# Reading a Nanobody Interface on a Cupin Domain

## The starting pose

Our target is a cupin domain-containing protein, from a family named for its small barrel of β-strands. Here is the chain we work with, possibly one domain of the full protein.

Target sequence: MAFYRLFTGPDGQSHMEEYKPPNEMPATGLVFRKHEPGNFIDWHTAPRKQFLVTLEGEVEIGLGDGTVYRLGPGDMMLAEDLDGQGHTTRAVGEIPRVSIAIPVE

The binder is a nanobody, a single antibody domain.

Starting design: EVQLLESGGGLVQAGDSLRLSCAASGRTLKTYVMGWFRQAPGKEREFVAAILEGGDLPYYADSVKGRFTISRDNAKNTVYLQMNSLKPEDTAIYYCAALNRTIIVKVKDPSEYDYWGQGTQVTVSS

The two are predicted to dock like this:
């Protein structure tokens, strides 16, 4: 189980770091998502500050510097790369990626 | 055992195009990151391009952006490098490489790659 924070650096590129979330965070919603294997979302920024939790399957997060992360069940990412080049997202593996997005303040 | 074999190199004039191919054998590499690296005499091996599973996420070195295109055909277990508008500074031995997917990969780093081809010479005369 990994906790990541995805953010925009001073170079306009998204970066990933290990993150220790607080025990509580105010949330404004909950969005359930399912993507079939191979589904690809080209370069984009996070639409808002949100936690992303993978429940089943795997996702591949591509960054501008050529670093690529794979997240699986139980892995979490605080996405707050709200500007810059952003990141790519691809559902990988052999089963659909089931995830939840939790917008936070 | 995975083997990678490059082809398509040669001697060309500045401004010309070449297409390199990398045929893989021994196993299907569809889940691998496939990369191209090059080495000029007296220099270290440098990143040229990489392409991830599915073929929809390429990465390029700044020096080749807009001129080179990496692609893959998983049915033929083959990766291509289309090189347009070639310059004398593109002269090098070009190596194909394959990187088995792990949790965190750095596609521009040659030390990450598990398998390497023998290389094909590209020479661009002015």
């Amino acid at each position: 189980m990994a906790f990541y924070r995805l953010f925009t650096g001073p170079d306009g590129q998204s970066h990933m770091e290990e993150y220790k979330p607080p025990n509580e965070m105010p949330a404004t919603g909950l969005v359930f998502r399912k993507h079939e294997p191979g589904n690809f979302i080209d370069w984009h920024t996070a639409p808002r500050k949100q936690f992303l939790v993978t429940l089943e399957g795997e996702v591949e997060i591509g960054l501008g510097d050529g670093t690529v992360y794979r997240l699986g069940p139980g892995d979490m990412m605080l996405a707050e790369d709200l500007d810059g080049q952003g990141h790519t997202t691809r559902a990988v593996g052999e089963i659909p990626r089931v995830s939840i997005a939790i917008p936070v303040e | 055992e995975v083997q990678l074999l490059e082809s398509g190199g040669g001697l060309v004039q500045a401004g010309d195009s070449l297409r390199l191919s990398c045929a893989a054998s021994g196993r299907t590499l569809k889940t691998y990151v496939m990369g191209w690296f090059r080495q000029a005499p007296g220099k270290e091996r440098e990143f040229v391009a990489a392409i991830l599973e599915g073929g929809d996420l390429p990465y390029y070195a700044d020096s080749v952006k807009g001129r080179f295109t990496i692609s893959r055909d998983n049915a033929k277990n083959t990766v291509y490098l289309q090189m347009n508008s070639l310059k004398p500074e593109d002269t090098a031995i070009y190596y194909c490489a394959a990187l088995n997917r792990t949790i965190i990969v750095k596609v521009k780093d040659p030390s990450e790659y598990d398998y390497w081809g023998q290389g094909t010479q590209v020479t661009v005369s002015s």

Residues are numbered sequentially along each chain as shown, not by an antibody scheme. Binding changes are judged by a structure prediction model's score for the interface, never at the bench, and the poses are computed too.

In the starting pose, two of the binder's loops do the work. CDR3 runs along a target strand, and the backbones of binder residues I103, V105 and V107 hydrogen-bond with the backbones of target R70, V68 and G66. CDR2 covers the neighbouring surface. There, binder L57 rests on target F40, W43 and T88, binder E53 and D56 form salt bridges with target R90, and binder Y59 reaches the target loop around L63. Each mutant below is compared with the current lead, the best design so far, so you can guess each outcome as we go.

## CDR2 and CDR3, side by side

We begin with L52Y + E53Q + K106Y, two replacements in CDR2 and one in CDR3. Under this mutant, the predicted affinity of the binder moves sharply downward, and the current lead stays. L52 had rested on target E60 and V68, E53 had bridged to target R90, and K106 had only grazed target G66 and T67. The model finds no pose it trusts for the mutant, so its new contacts can't be read. One likely cost is the charge that E53Q removes opposite R90.

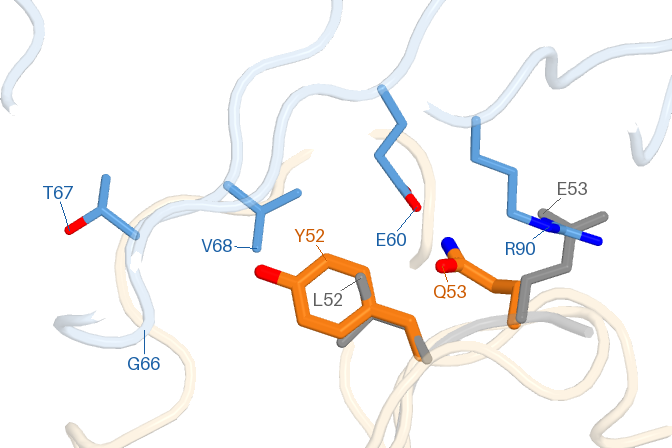
L52Y + E53Q laid onto the earlier design's pose, near target E60, V68 and R90; old side chains are gray, new ones orange and target residues blue. Dashes in these pictures mark polar contacts in a single prediction; some don't hold up in repeat predictions, and the text doesn't count them.

The next mutant sits entirely in CDR3: R101N + V107L + K108N. Should these replacements be made, recognition of the target is predicted to deteriorate badly, so the lead is unchanged. R101 had paired with target E58 while lying close to the like charge of target R70, V107 had lined up with target G66, and K108 had rested on target D65. Again no reliable pose emerges. Leucine's extra bulk beside G66 may be part of the problem, but the three changes can't be separated.

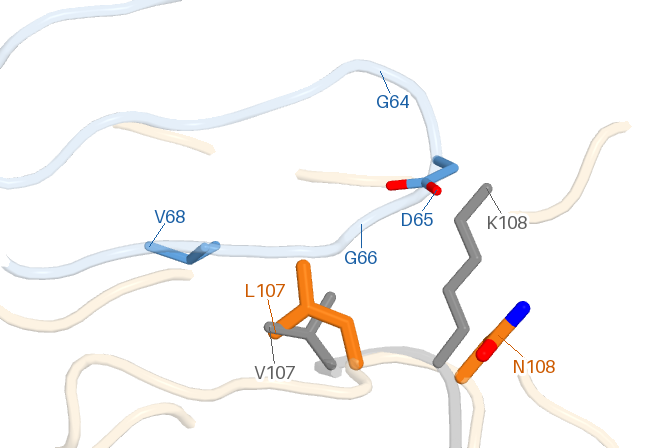
V107L + K108N laid onto the earlier design's pose, near target G64, D65, G66 and V68.

Staying in CDR3, we try R101Y + I104N. This pair appears strongly detrimental to predicted binding, and the lead holds its place. Before the change, I104 lay against the ring of target Y69, and R101 sat over target R70. Afterwards the model can't place the interface with confidence. Perhaps polar asparagine is a poor substitute for the greasy isoleucine beside Y69.

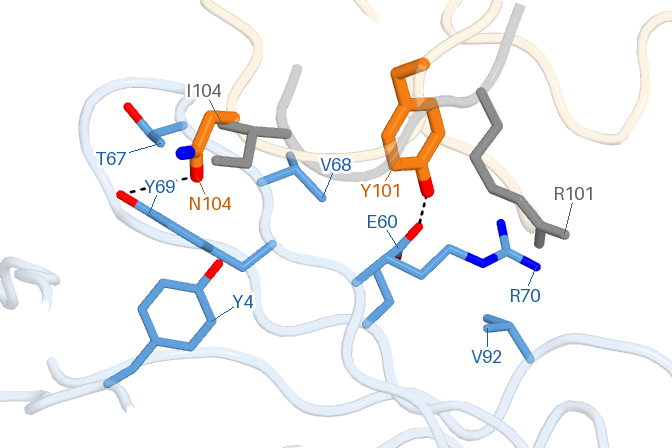
R101Y + I104N, with target Y4, E60, V68, Y69 and R70 among the residues drawn.

Back in CDR2, the mutant is L52R + D56Y + L57I. With it, the binder is predicted to hold the target far less firmly, and we keep the lead. D56 had touched target F40 and bridged to target R90, while L52 and L57 had supplied greasy contact on either side. The new arrangement can't be trusted. Tyrosine carries no negative charge to offer R90, which probably hurts, though L52R and L57I may hurt as well.

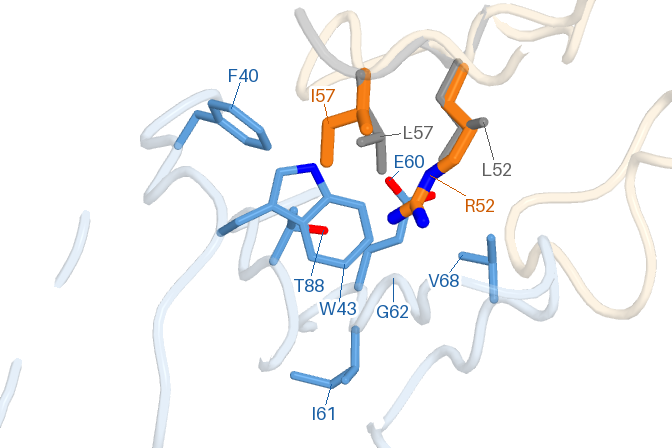
L52R + L57I laid onto the earlier design's pose, near target F40, W43, E60, V68 and T88.

## The CDR3 strand along V68 and R70

Now a single replacement in CDR3, I103P. Given I103P, the model expects improved binding, and this mutant becomes the current lead. The one listed contact is the same before and after: the backbone of residue 103 hydrogen-bonds with the backbone of target R70. The contacts therefore don't explain the gain. What we can say is that proline, a stiffer residue, is tolerated here without losing that pairing.

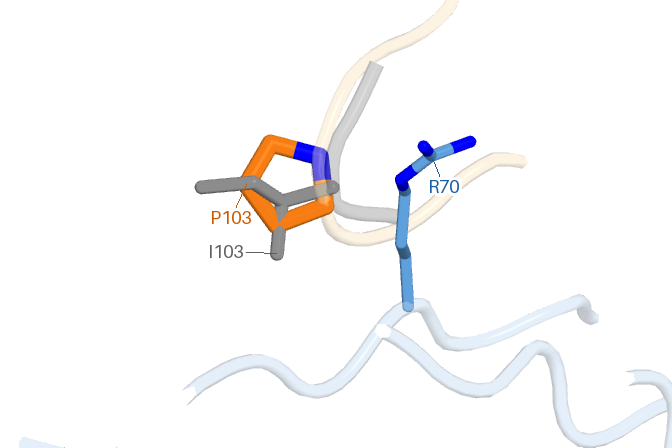
I103P beside target R70.

On that new lead we place D56A + L57I in CDR2 and V105L in CDR3. Under this mutant, predicted affinity moves sharply downward, and I103P remains the lead. D56 had held its salt bridge to target R90, L57 had covered target F40, W43 and T88, and V105 had paired with target V68 through its backbone and touched its side. No dependable pose replaces them. Alanine has neither charge nor reach for R90, a plausible part of the loss.

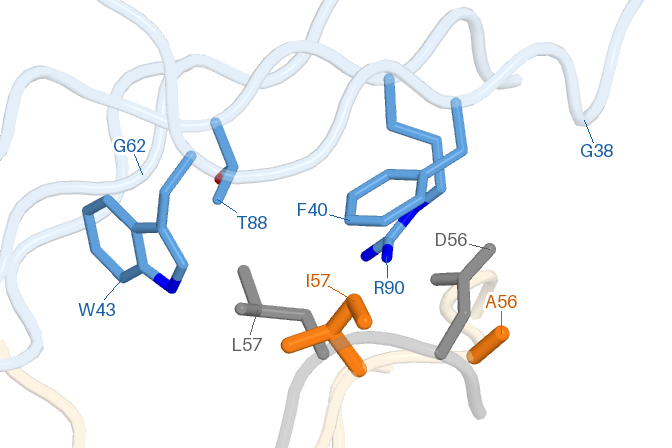
L57I + D56A, near target F40, W43, T88 and R90.

Next come V33I, in CDR1, and R101M, in CDR3. Should V33I + R101M be made, recognition of the target is predicted to improve, and both are carried forward. Residue 33 has no steady target contact in either version. At 101, the arginine had lain against target R70, like charge near like charge; the methionine lies across target V68, Y69 and R70. Two contacts fade elsewhere, L52 with target E60 and V105 with target V68. Removing the repulsion near R70 is the likeliest help, but V33I isn't tested apart.

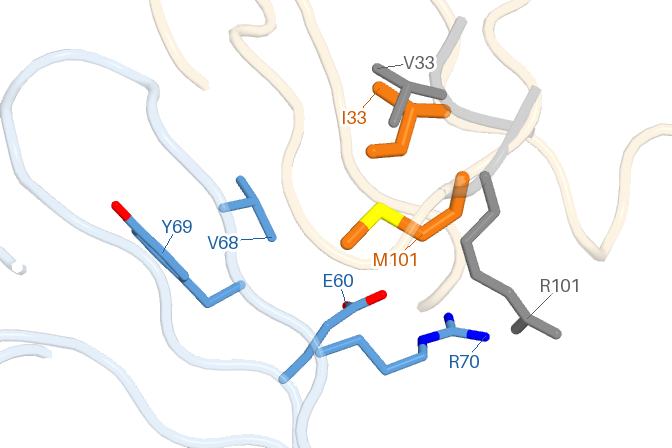
R101M + V33I, near target E60, V68, Y69 and R70.

## CDR2 around F40 and R90

The CDR2 pair D56S + L57T follows. It appears detrimental to predicted binding, by a plain rather than a large margin, and the lead stays. Serine still hydrogen-bonds to target R90, but the salt bridge and the contact with target F40 are gone. Threonine only grazes F40, T88 and R90, where leucine had covered F40, W43 and T88. V105 regains target V68, evidently not enough to compensate. The simplest inference is that a neutral hydrogen bond is a weaker answer to R90 than a full charge.

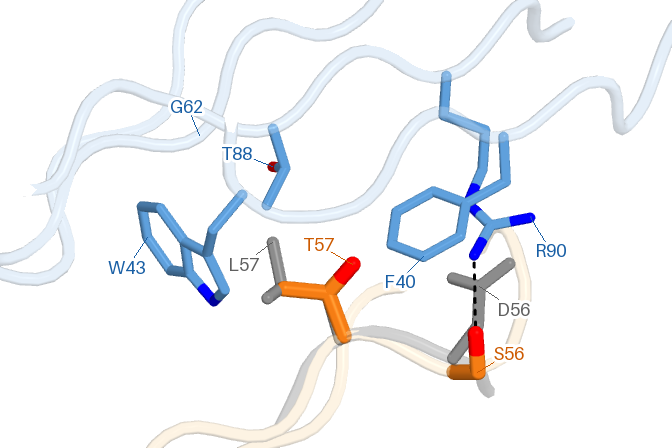
L57T + D56S, near target F40, W43, T88 and R90.

Three neighbours in CDR2 change next: G54P + D56E + L57Y. With them, the binder is predicted to hold the target far less firmly, and nothing is carried forward. G54 had merely brushed target R90, while D56 and L57 had made their usual contacts. The mutant has no pose worth reading. D56E keeps the negative charge, so suspicion falls more naturally on the bulky tyrosine or the rigid proline, though we can't choose between them.

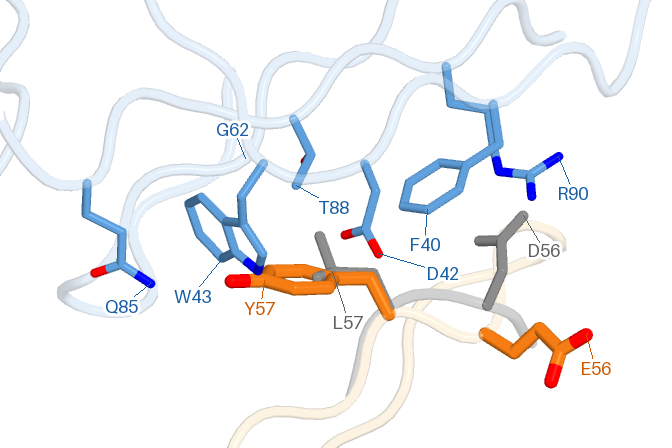
L57Y + D56E laid onto the earlier design's pose, near target F40, W43, T88 and R90.

We meet D56E again, now with L57V in CDR2 and N100R in CDR3. Given D56E + L57V + N100R, the model expects improved binding, and the trio becomes the current lead. Glutamate keeps both the contact with target F40 and the salt bridge to target R90. Valine still covers F40 and T88 but gives up target W43. R100, like N100, has no steady target contact, and Y59 gains target G64. The smaller valine may let the loop settle better, but no single replacement earns the credit.

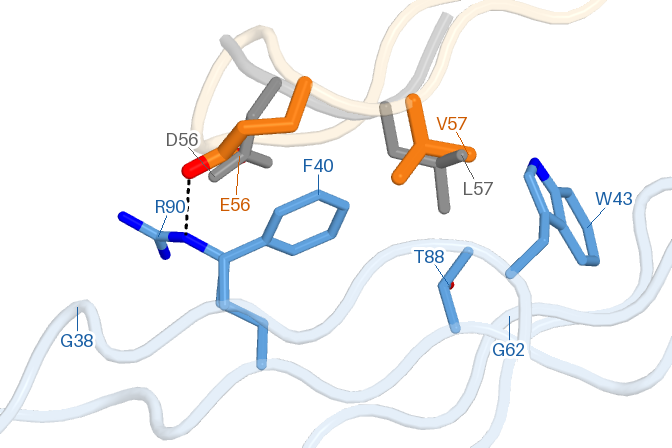
L57V + D56E, near target F40, W43, T88 and R90.

One of those replacements is now reversed, alongside a change in CDR3: E56D + K106N. Under this mutant, predicted affinity moves downward, plainly but not drastically, and E56 stays. Aspartate makes the same listed contacts as glutamate, to target F40 and R90. N106 only skims target D65, G66 and T67, much as K106 did, and L52 loses target V68. Glutamate's extra length may suit R90 better, but K106N could equally be to blame.

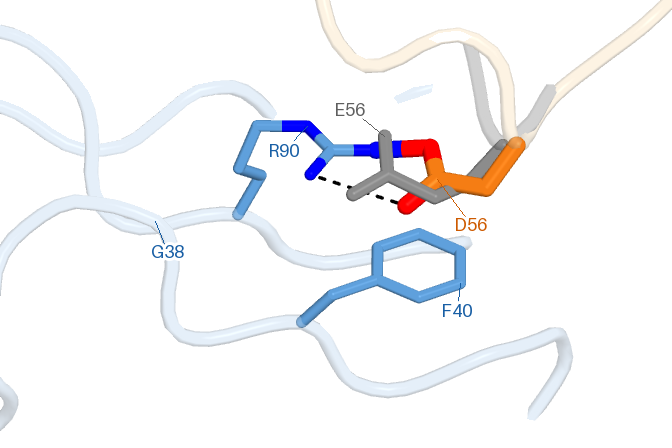
E56D, near target G38, F40 and R90.

## The CDR3 tip, from Y4 to Y69

Further along CDR3 we try T102V + I104W. Should they be made, recognition of the target is predicted to deteriorate badly, so the lead is kept. Yet the listed contacts hardly change: residue 102 still brushes target R70, and residue 104 still lies on target Y69. The contacts don't explain a loss this large. Tryptophan's much greater size is one suspect.

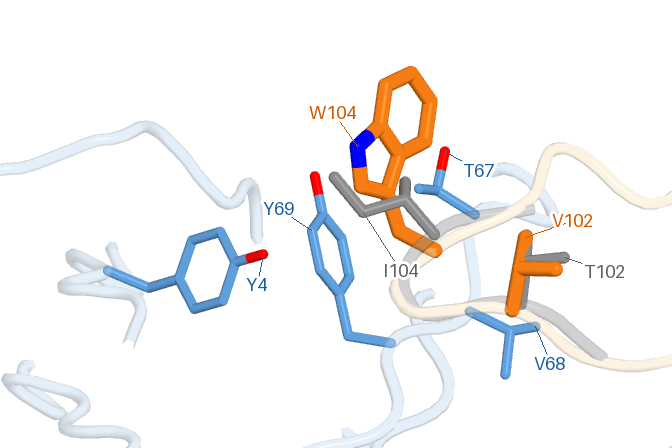
I104W + T102V, near target Y4, T67, V68 and Y69.

The next mutant spans both loops: E56I + M101E + P103Y. It appears strongly detrimental to predicted binding, and the lead survives. There are gains. Y103 touches and hydrogen-bonds to target Y4 while keeping its backbone pairing with target R70, and L52 recovers target E60. But I56 keeps only target F40, losing the salt bridge to target R90, and E101 leaves target V68 and Y69 to sit near the like charge of target E60. Those charge penalties probably outweigh the new tyrosine contact.

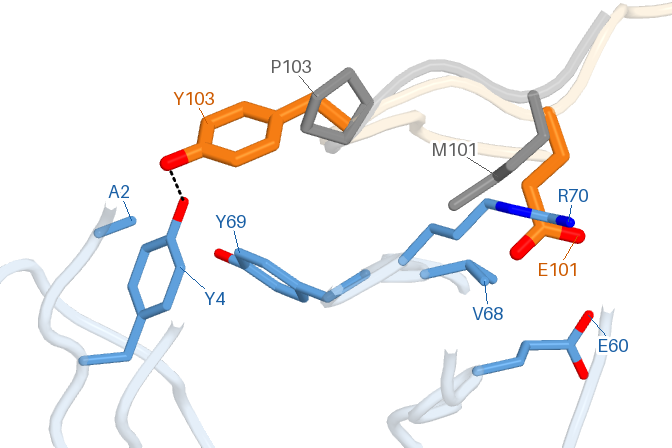
M101E + P103Y, with target Y4, E60, V68, Y69 and R70 among the residues drawn.

## Y59 and the loop from L63 to G66

Now V57T + Y59I in CDR2, with K108T in CDR3. With this mutant, the binder is predicted to hold the target far less firmly, and the lead is untouched. T57 still covers target F40 and T88, and residue 108 brushes target D65 either way. The visible change is at 59. The tyrosine's side chain had hydrogen-bonded to the backbone of target L63 and rested on L63, G64 and G66; the isoleucine keeps no steady contact. It has no polar group to make that bond, the likeliest reason for the drop.

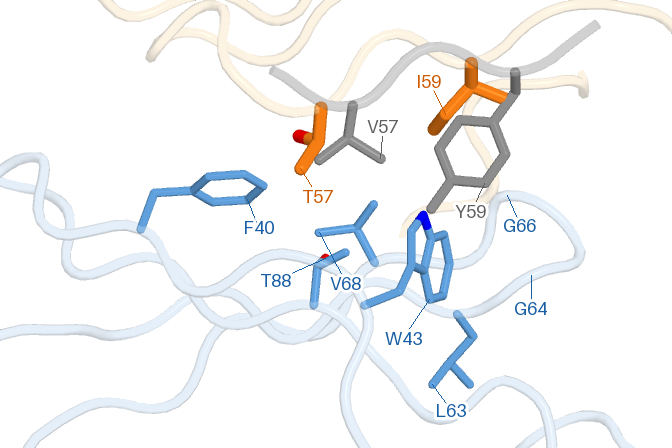
Y59I + V57T, near target F40, L63, G64, G66 and T88.

The same position changes in Y59V + K106R. Given this pair, the model expects strongly diminished binding, so Y59 stays. Valine only skims target G66, and the hydrogen bond to target L63 is lost. K106R leaves its light touch on target G66 and T67 as it was. A small, nonpolar side chain seems unable to do the tyrosine's job.

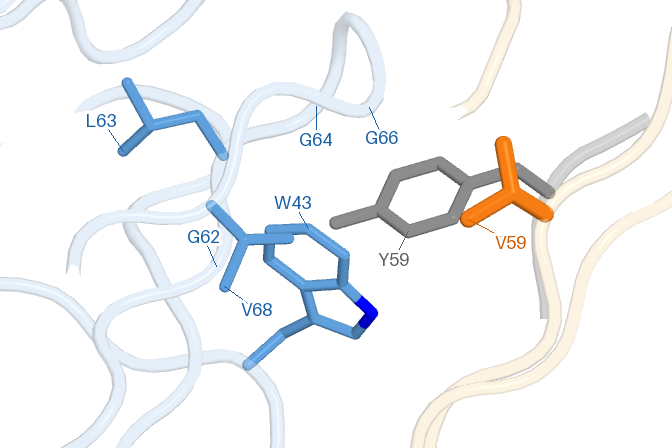
Y59V, near target W43, L63, G64 and G66.

Then Y59W, alone. Under Y59W, predicted affinity moves downward, a plain loss, and the tyrosine is retained. Tryptophan keeps the hydrogen bond to the backbone of target L63 and rests on target G62, G66 and V68. Around it, E53 bridges to target R90, P58 reaches target W43, and K108 hydrogen-bonds to the backbone of target G64. But L52 loses V68, and V57 loses F40 and T88. The larger ring system probably displaces its neighbours.

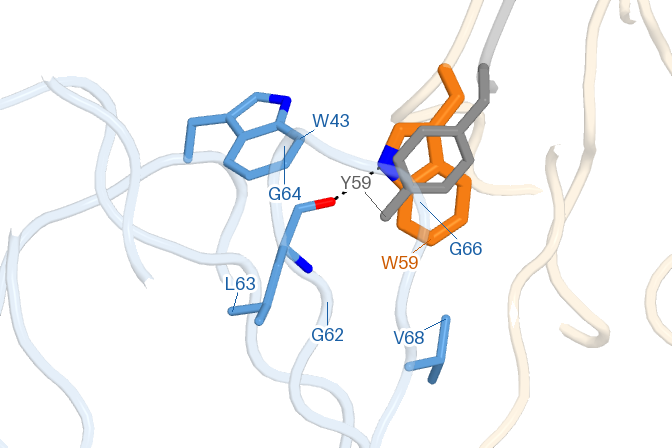
Y59W, near target W43, G62, L63, G66 and V68.

## L52 and Y59 across both loops

We return to residue 52 with L52D + T102P + K106Y. Should these be made, recognition of the target is predicted to deteriorate badly, and the lead remains. L52 had rested on target V68, while T102 and K106 made only glancing contacts with target R70 and with G66 and T67. No trustworthy pose appears. A charged aspartate is a poor match for greasy V68, one possible cause among three.

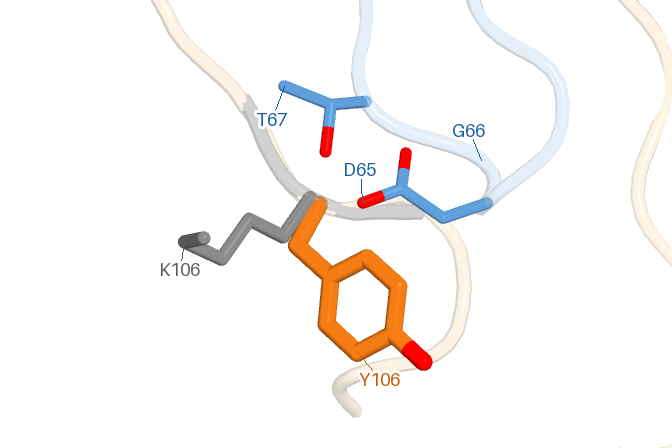
K106Y, near target D65, G66 and T67.

L52R, on its own, makes a cleaner test. It appears strongly detrimental to predicted binding, and leucine stays. The arginine does form a salt bridge with target E60 and still touches target V68, while M101 gains E60. But it also sits near target R90, like charge to like charge, and Y59 loses target G64. The repulsion from R90 may cost more than the new bridge returns.

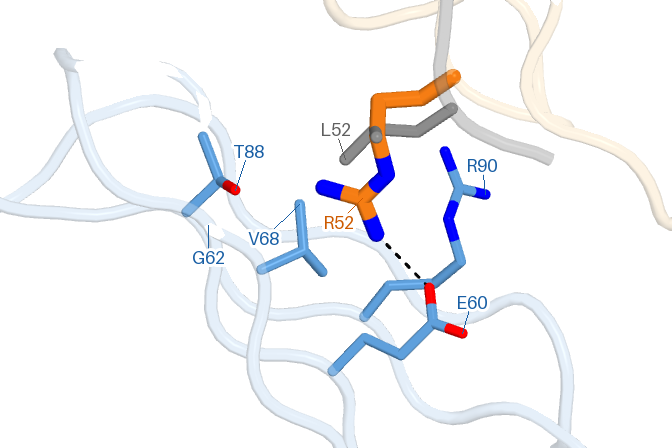
L52R, near target E60, V68 and R90.

Our next mutant is Y59N + T102L + I104L. With it, the binder is predicted to hold the target far less firmly, and the lead is kept. Y59 had its hydrogen bond and contacts around target L63, I104 its place on target Y69, and T102 a light touch on target R70. None can be followed into a reliable pose. Asparagine is polar but lacks tyrosine's broad ring, which may matter most.

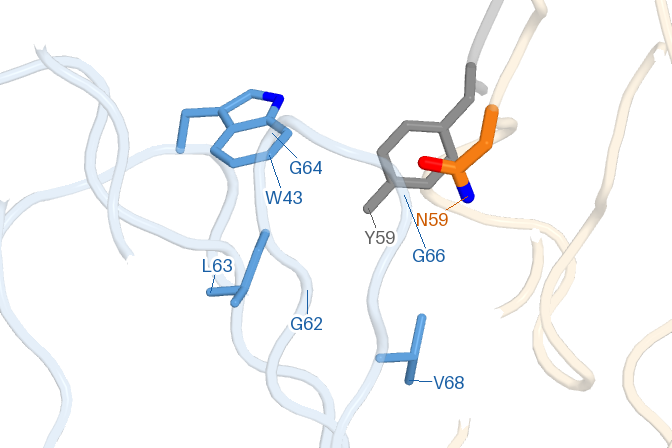
Y59N, near target W43, L63, G64 and G66.

## The whole interface

The best design overall is therefore the lead set by D56E + L57V + N100R, which also carries I103P, V33I and R101M. It is predicted to bind far better than the starting design, with a confidently modelled interface.

Final design: EVQLLESGGGLVQAGDSLRLSCAASGRTLKTYIMGWFRQAPGKEREFVAAILEGGEVPYYADSVKGRFTISRDNAKNTVYLQMNSLKPEDTAIYYCAALRMTPIVKVKDPSEYDYWGQGTQVTVSS

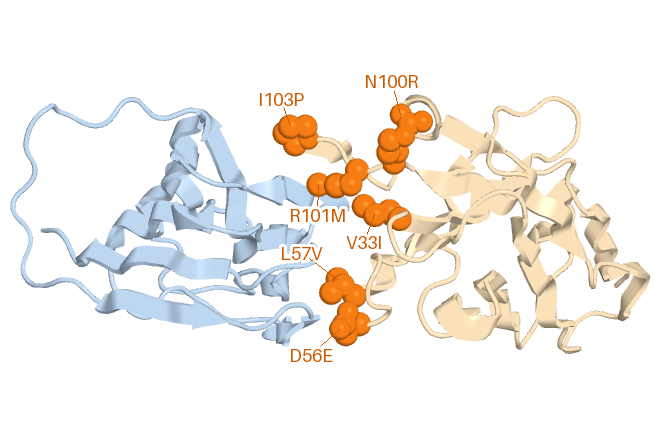
The whole final complex, with the target in pale blue, the binder in pale orange and the side chains that differ from the start as orange spheres.

## What this target wants from a binder

The predictions favor a CDR3 strand whose backbone pairs with target G66, V68 and R70. Proline at 103 is the clearest gain, since it was tested alone. At 101, they favor uncharged, flexible methionine over target V68, Y69 and R70; arginine, asparagine, tyrosine and glutamate all belong to weaker designs, though always with other changes. At 104, keep isoleucine on target Y69, since asparagine, tryptophan and leucine each appear only in failing combinations.

In CDR2, position 56 wants a negative charge facing target R90. Every neutral side chain there comes with a loss, and glutamate may edge out aspartate. Position 57 wants a modest greasy residue over target F40 and T88, and valine serves in the best design. Position 59 wants tyrosine, which pairs a hydrogen bond to the backbone of target L63 with broad contact. Tryptophan alone is worse, and the smaller replacements coincide with larger losses. Position 52 wants leucine against target V68, and arginine there is costly even by itself.

What the predictions warn against, then, is positive charge near target R70 and R90, neutral residues at 56, and trading away Y59. They also teach that an added contact is no guarantee: several mutants gain one and are still predicted to bind less well.